The target was a bacterial acylphosphatase, a small enzyme that hydrolyzes acyl phosphates. The binder was a nanobody of 124 residues, numbered sequentially along its chain rather than by an antibody scheme.

Target sequence: MKAVRIVVAGLVQGVWYRASTRREAQRLNLSGWVRNLPDGRVEIQAQGPDQALEELIHWCHEGPPGARVTAVTVEPLAPEPQLCGFEVRY

Starting nanobody: QVQLVESGGGLVQTGDSLRLSCAASGRTSSIEEMGWFRQAPGKERELVAAIFVIDGETYYADFAKGRFTISRDNAKNMLYLRMSSLKPEDTAVYYCAAVLRGGPSLLHGSADYWGQGTQVTVSS

Predicted starting complex, target first:
Amino acid sequence: MKAVRIVVAGLVQGVWYRASTRREAQRLNLSGWVRNLPDGRVEIQAQGPDQALEELIHWCHEGPPGARVTAVTVEPLAPEPQLCGFEVRY
Amino acid sequence: QVQLVESGGGLVQTGDSLRLSCAASGRTSSIEEMGWFRQAPGKERELVAAIFVIDGETYYADFAKGRFTISRDNAKNMLYLRMSSLKPEDTAVYYCAAVLRGGPSLLHGSADYWGQGTQVTVSS
Repeated sequence: MKAVRIVVAGLVQGVWYRASTRREAQRLNLSGWVRNLPDGRVEIQAQGPDQALEELIHWCHEGPPGARVTAVTVEPLAPEPQLCGFEVRY
Repeated sequence: QVQLVESGGGLVQTGDSLRLSCAASGRTSSIEEMGWFRQAPGKERELVAAIFVIDGETYYADFAKGRFTISRDNAKNMLYLRMSSLKPEDTAVYYCAAVLRGGPSLLHGSADYWGQGTQVTVSS
């Protein structure tokens, strides 16, 4: 069980990026959350098995059809045991 | 089980406005995405607009931006598409679509439930 912080840059707000991330993370049985940052980027905290996290990171480079992703930055985090499910934060 | 019933289609002239409605009934509490698709004769069905139910975030196809507005009345389980500045190329059957939690994504052209469609015809 690992956790990561993912930050996505580009044309990624207003394109259903957060909603699409939630659906992808749910498909992968990951827990965590996604939110819009004030600077226009999207921030994700995700935790689960290594392979599922790698699949989510791969998806983040593509995003939903309207997104134009220019950068994906990944940092390891300590897992938060109390996180259940995957949600959009505001 | 979810049923979707569209209404509000018809024959209008170029430049007119029209509002489509979609009534959702049945087990609607699990609906996560709703949207409108259209299909013109001989063409593939295409997404027009979608709304994410929990936070109301919308998505519009490029041809719809600035002319069409999707909205939802949560209390009534109604989905709307207000179309303005209509053009002959907007002529199509318009379908309401819904995706349940855990289902596919409207952005990829798939849905758990579809309405039967309502015809919109825009004459020159």

The site on the target included a loop from Gly14 to Trp16 and the helix after it, which carried Arg18, Ala19, Arg22 and Arg23. The loop around Pro65 and the C-terminal stretch from Val88 to Tyr90 lay nearby.

All structures and binding outcomes here were computed, and none was measured. Each variant was compared with the parent, meaning the best design up to that point. The first parent was the starting nanobody, which could not be placed on the target with confidence.

## Variant 1: I51P and T58H

Changing two CDR2 residues, I51P and T58H, gave a poorer predicted binder. Neither parent nor variant had a reliable pose, so contacts offered no explanation. Proline lacks a backbone NH and can disturb a strand, but its effect could not be separated from that of the histidine.

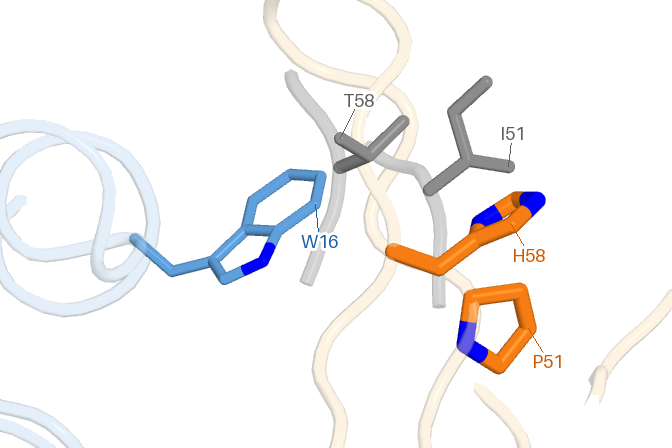
I51P and T58H near target Trp16, with old side chains in gray, new ones in orange and target residues in blue. Here and below, any dashes link polar atoms that lie close in one sampled model; the text follows the consensus of the predictions, so the two can differ.

## Variant 2: A50F

A50F, at the start of CDR2, was computed to be unfavorable. It replaced a methyl group with an aromatic ring, which needs much more room. With the binding mode still uncertain, crowding was only a possible cause.

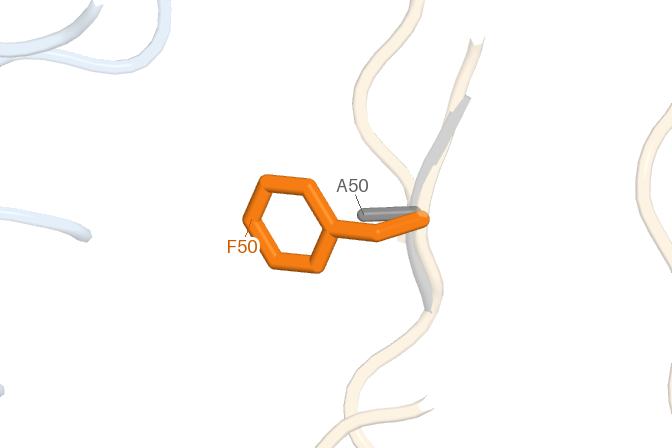
A50F, with the old binder overlaid on the new pose and no target residue near enough to draw.

## Variant 3: S105R

With S105R in CDR3, the nanobody was a poorer predicted binder. There were no dependable contacts to compare, although a long, positive side chain might be a bad match for a site already rich in arginine.

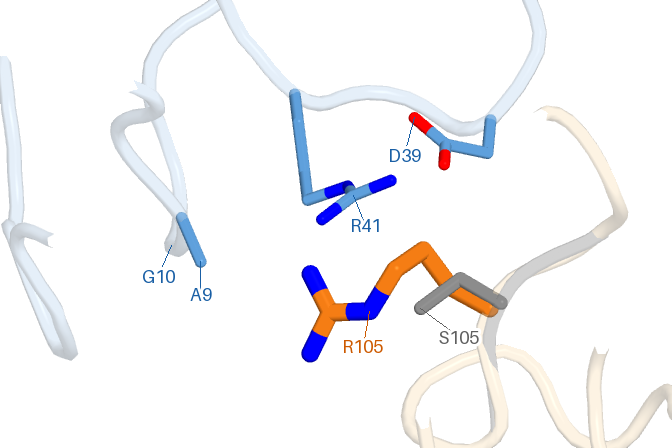
S105R in an overlay of the two binders, with target Ala9, Gly10, Asp39 and Arg41.

## Variant 4: R101K

The CDR3 change R101K was computed to be about neutral. Lysine kept the positive charge while giving up the guanidinium group. The pose remained unresolved, and the parent was retained.

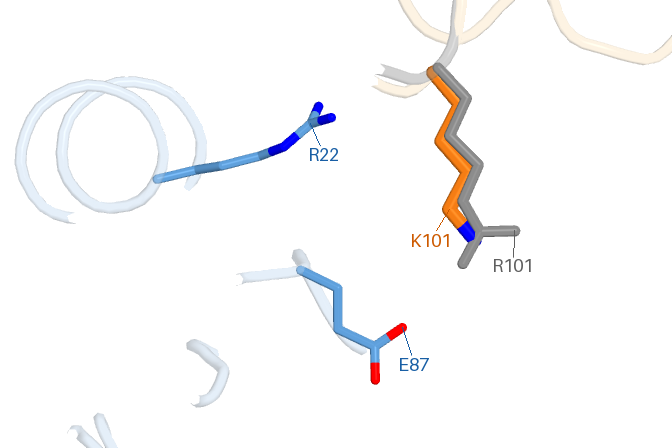
R101K in an overlay of the two binders, with target Arg22 and Glu87.

## Variant 5: I54S and E57D

Together, I54S and E57D were computed to be unfavorable. Both shortened CDR2 side chains, the first removing hydrophobic surface and the second reducing the reach of a carboxylate. No trustworthy complex showed which mattered.

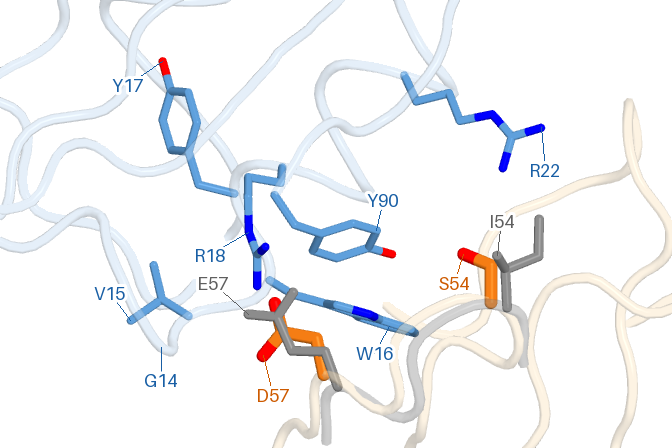
I54S and E57D beside target Gly14 through Arg18, Arg22 and Tyr90.

## Variant 6: D55Y and G103D

D55Y in CDR2 and G103D in CDR3 produced a poorer predicted binder. The pair moved a negative charge from one loop to the other, added a ring and removed a flexible glycine. The placement stayed too uncertain to assign a cause.

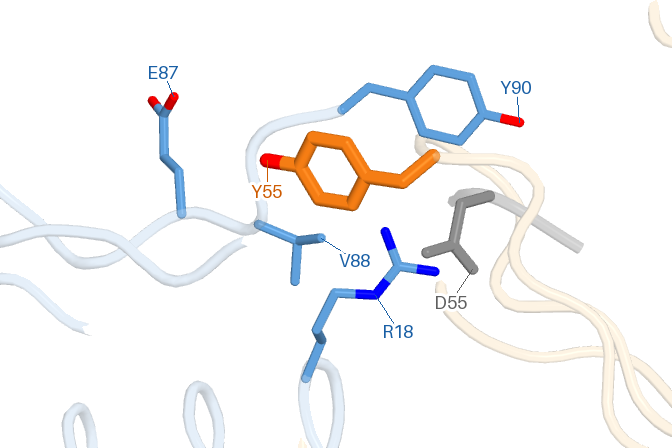
D55Y near target Arg18, Glu87, Val88 and Tyr90.

## Variant 7: I51Y

I51Y alone was computed to be unfavorable, again without a credible pose. This CDR2 position commonly faces into a nanobody's core, so both tyrosine and the earlier proline may have fitted the fold less well than isoleucine.

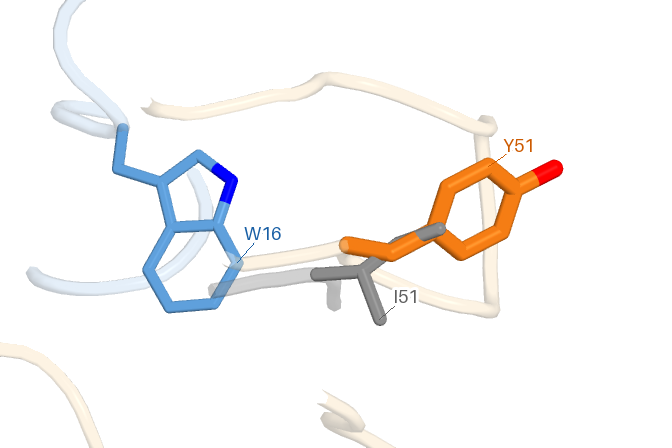
I51Y with target Trp16.

## Variant 8: F52V and D55T

The variant carrying F52V and D55T was a poorer predicted binder. CDR2 lost an aromatic ring and a negative charge in exchange for small, beta-branched side chains. No interface was defined well enough to explain the result.

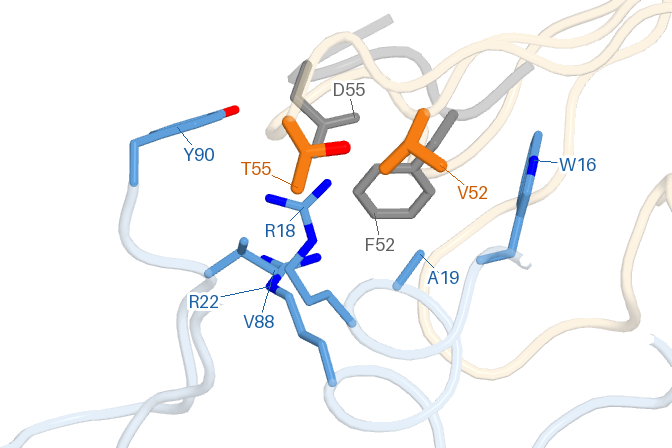
F52V and D55T among target Trp16, Arg18, Ala19, Arg22, Val88 and Tyr90.

## Variant 9: F52P and S105F

Pairing F52P in CDR2 with S105F in CDR3 was computed to be unfavorable. Proline restricted the backbone of one loop, while phenylalanine replaced a small hydroxyl side chain in the other. The pose was still doubtful, and either could have been responsible.

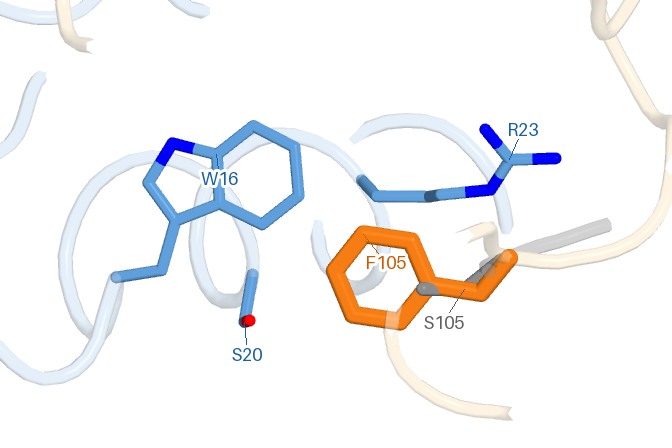
S105F near target Trp16, Ser20 and Arg23.

## Variant 10: E32I and Y59F

A poorer predicted binder came from E32I in CDR1 combined with Y59F in CDR2. Each removed a polar group, a carboxylate and a hydroxyl respectively. Whether either group had had a partner on the target could not be read from such uncertain structures.

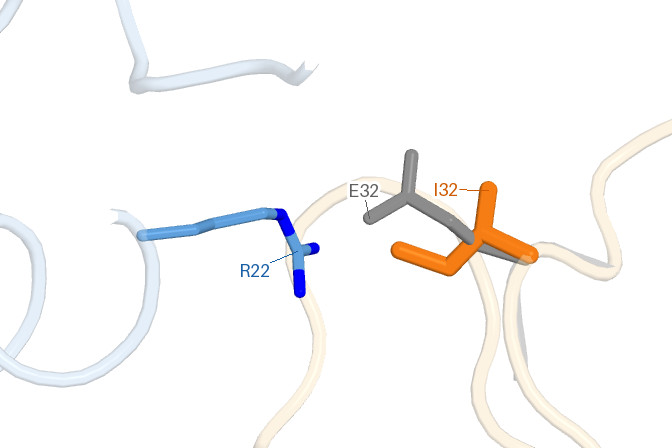
E32I in an overlay of the two binders, with target Arg22.

## Variant 11: E33G and D55S

E33G in CDR1 and D55S in CDR2 were jointly computed to be unfavorable. No reliable contacts were available, but removing acidic side chains plausibly weakened attraction to the arginine-rich site. The starting nanobody was still the parent.

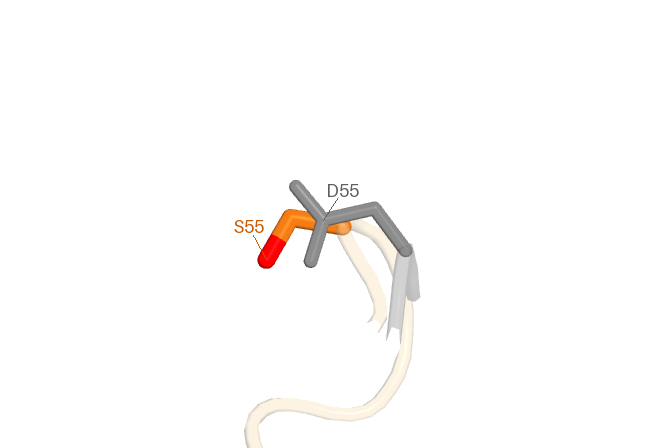
D55S in an overlay of the two binders, with no target residue near enough to draw.

## Variant 12: F52L

The single CDR2 change F52L gave a far better predicted binder. Where the phenylalanine design had no settled position, this one docked confidently, with binder Leu52 resting against target Trp16 and Ala19. Leucine is hydrophobic like phenylalanine but branched rather than flat, and its shape probably suited the surface between the indole ring and the helix.

In this pose, binder Glu33, Ala50 and Tyr59 also lay against target Trp16, and Glu33 formed a salt bridge with target Arg23. F52L was carried forward.

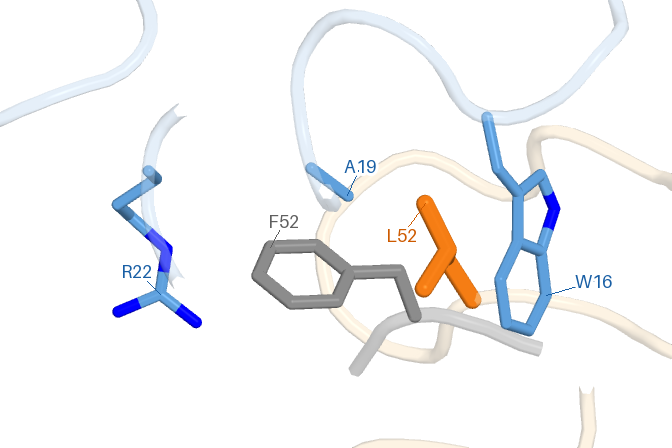
F52L against target Trp16, Ala19 and Arg22.

## Variant 13: E33Q and A50L

E33Q in CDR1 with A50L in CDR2 was computed to be strongly unfavorable. In the parent, both binder positions touched target Trp16, and Glu33 paired with target Arg23. The variant no longer docked with confidence.

Glutamine is about the size of glutamate but cannot make a salt bridge, and leucine may have crowded the tryptophan where alanine had fitted. Both readings agreed with the earlier E33G and A50F variants, but the loss could not be divided between the two changes.

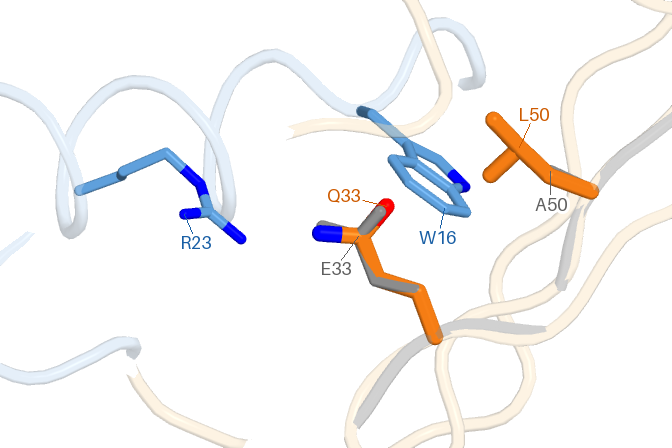
E33Q and A50L overlaid on the earlier design's pose, with target Trp16 and Arg23.

## Variant 14: G103E

G103E in CDR3 made a poorer predicted binder. The backbone at binder position 103 kept its hydrogen bond to target Arg23, and binder Glu32 even gained a salt bridge to that arginine. The contacts therefore did not explain the decline. The loop may have preferred the flexibility of glycine, which would also fit the variant containing G103D.

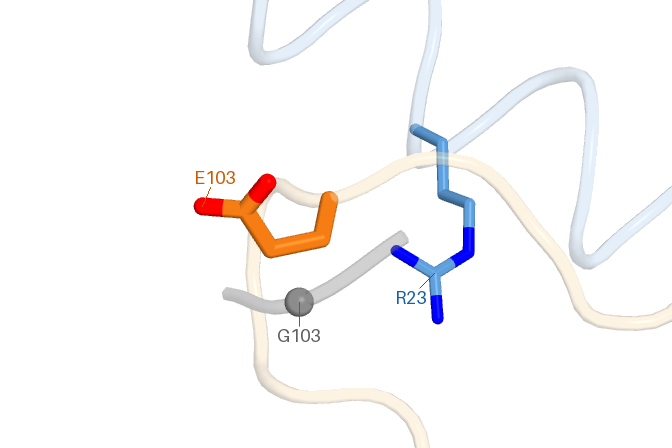
G103E beside target Arg23.

## Variant 15: L52W and V99Q

The combination of L52W in CDR2 and V99Q in CDR3 was computed to be unfavorable. Binder Trp52 kept leucine's contacts with target Trp16 and Ala19 and also reached Arg22. Binder Gln99, like the valine before it, only grazed target Arg23.

Elsewhere, binder Glu32 gained a salt bridge with target Arg23 and Glu33 packed against it, while binder Tyr59 lost its packing on target Gly66. Added contacts evidently did not ensure a better fit, though neither change could be blamed alone.

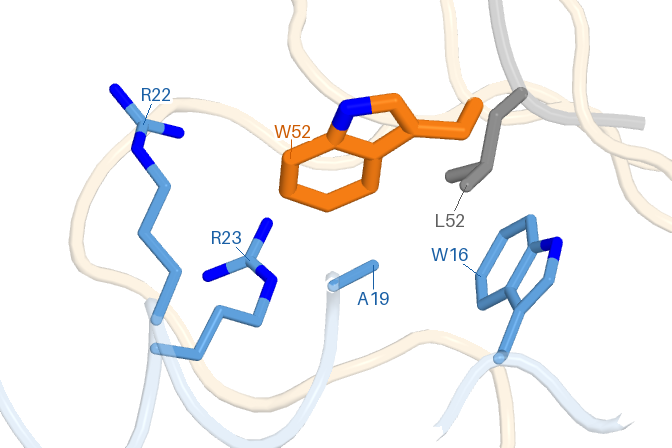
L52W with target Trp16, Ala19, Arg22 and Arg23.

## Variant 16: Y59L and H108Y

With Y59L in CDR2 and H108Y in CDR3, the design was a better predicted binder. Binder Tyr59 had lain against target Val15, Trp16 and Gly66, hydrogen bonding to the backbone of Gly66. Leucine kept only the packing on Val15 and Trp16, and binder Glu57 lost its hydrogen bond to the backbone of target Trp16. Binder Tyr108 rested on target Pro65, as histidine had.

The contacts did not account for the gain. Leucine may have matched the hydrophobic loop more closely, or tyrosine may have covered the proline better. Both changes passed into the new parent.

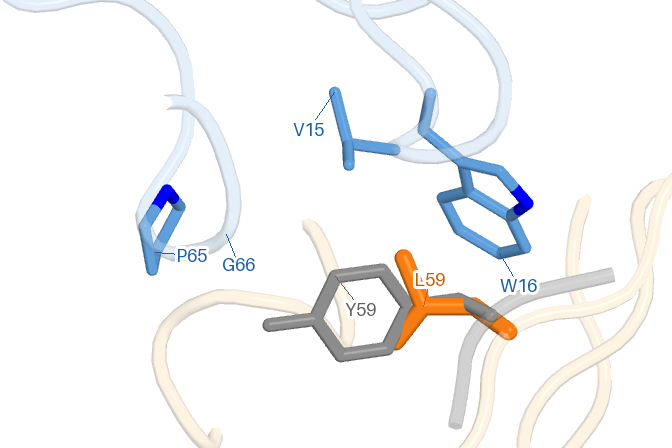
Y59L near target Val15, Trp16, Pro65 and Gly66.

## Variant 17: L52V

Shortening the CDR2 side chain with L52V was computed to be unfavorable. Binder Val52 still touched target Trp16 but no longer reached Ala19, suggesting that it filled this space less well than leucine. Since the variants with phenylalanine and tryptophan also trailed their leucine counterparts, an intermediate size seemed to suit the position.

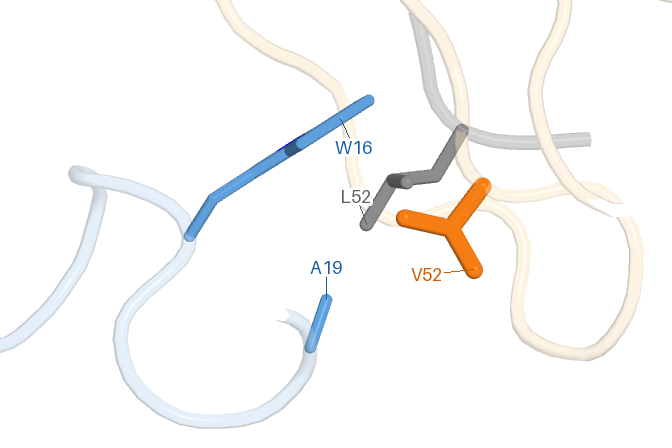
L52V with target Trp16 and Ala19.

## Variant 18: S105T

S105T in CDR3 yielded a far better predicted binder. Binder Ser105 had packed against target Arg23. Threonine kept that contact and added a hydrogen bond to target Trp16. Its extra methyl group may have helped orient the hydroxyl, which the arginine and phenylalanine tried here lacked.

The whole pose also shifted. Binder Glu33 switched its salt bridge from target Arg23 to Arg22, and binder Ile54 gained packing on target Val88 and Arg89. Binder Leu52 left target Ala19, and binder Asp55 lost a hydrogen bond to target Tyr90. The gain probably reflected this rearrangement as well as the new bond, and S105T was kept.

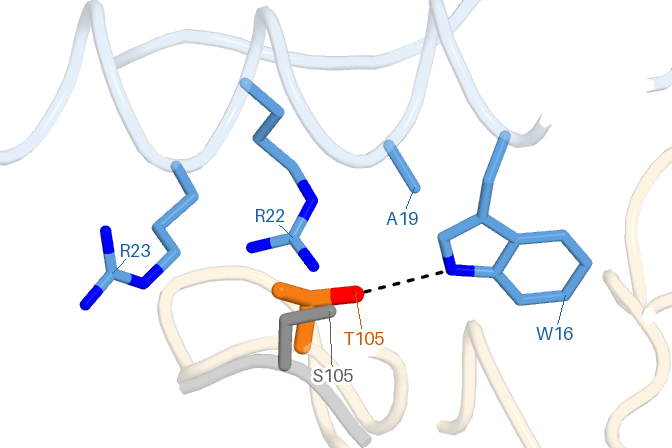
S105T with the old binder overlaid on the new pose, beside target Trp16, Ala19, Arg22 and Arg23.

## The final design and what the target wanted

The best design overall carried F52L, Y59L, S105T and H108Y. It was a far better predicted binder than the start, and its modelled interface was confident.

Final nanobody: QVQLVESGGGLVQTGDSLRLSCAASGRTSSIEEMGWFRQAPGKERELVAAILVIDGETLYADFAKGRFTISRDNAKNMLYLRMSSLKPEDTAVYYCAAVLRGGPTLLYGSADYWGQGTQVTVSS

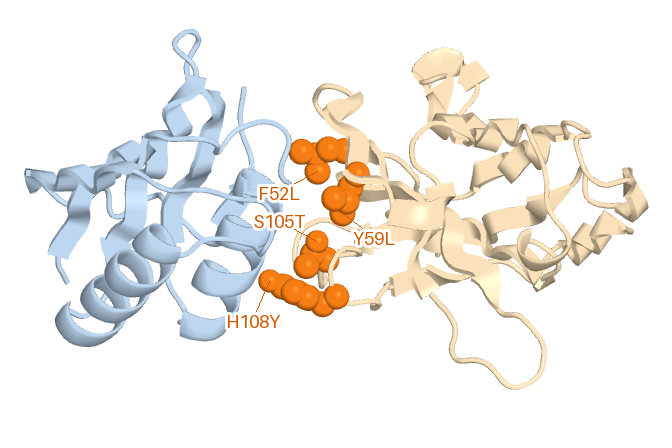
The final complex, with the target in pale blue, the binder in pale orange and side chains that differ from the start as orange spheres.

The predictions favored an interface centered on target Trp16. Binder Ala50, Leu52, Leu59 and Leu107 supplied aliphatic packing around it, Glu33 and Glu57 also lay against it, and Thr105 added a hydrogen bond. Binder Ile54 covered a separate patch, target Val88 to Tyr90, and bonded to Tyr90 through its own backbone.

The target's arginines were met largely by acidic side chains. Binder Glu32 and Glu33 paired with target Arg22, and binder Asp55 and Glu57 with target Arg18. Glu57 also hydrogen bonded to the backbone of target Gly14 and Trp16. In CDR3, the backbone of Gly103 and Pro104 bonded to target Arg22, while Thr105 and Tyr108 rested on target Arg23.

The clearest predicted preferences, each isolated by a single change, were for leucine at binder position 52 and threonine at 105, along with keeping Ala50, Ile51 and Gly103. The predictions argued against bulk at 50, valine or phenylalanine at 52, arginine at 105 and glutamate at 103. They also leaned toward retaining the acidic residues of CDR1 and CDR2, although those were only ever changed alongside another residue.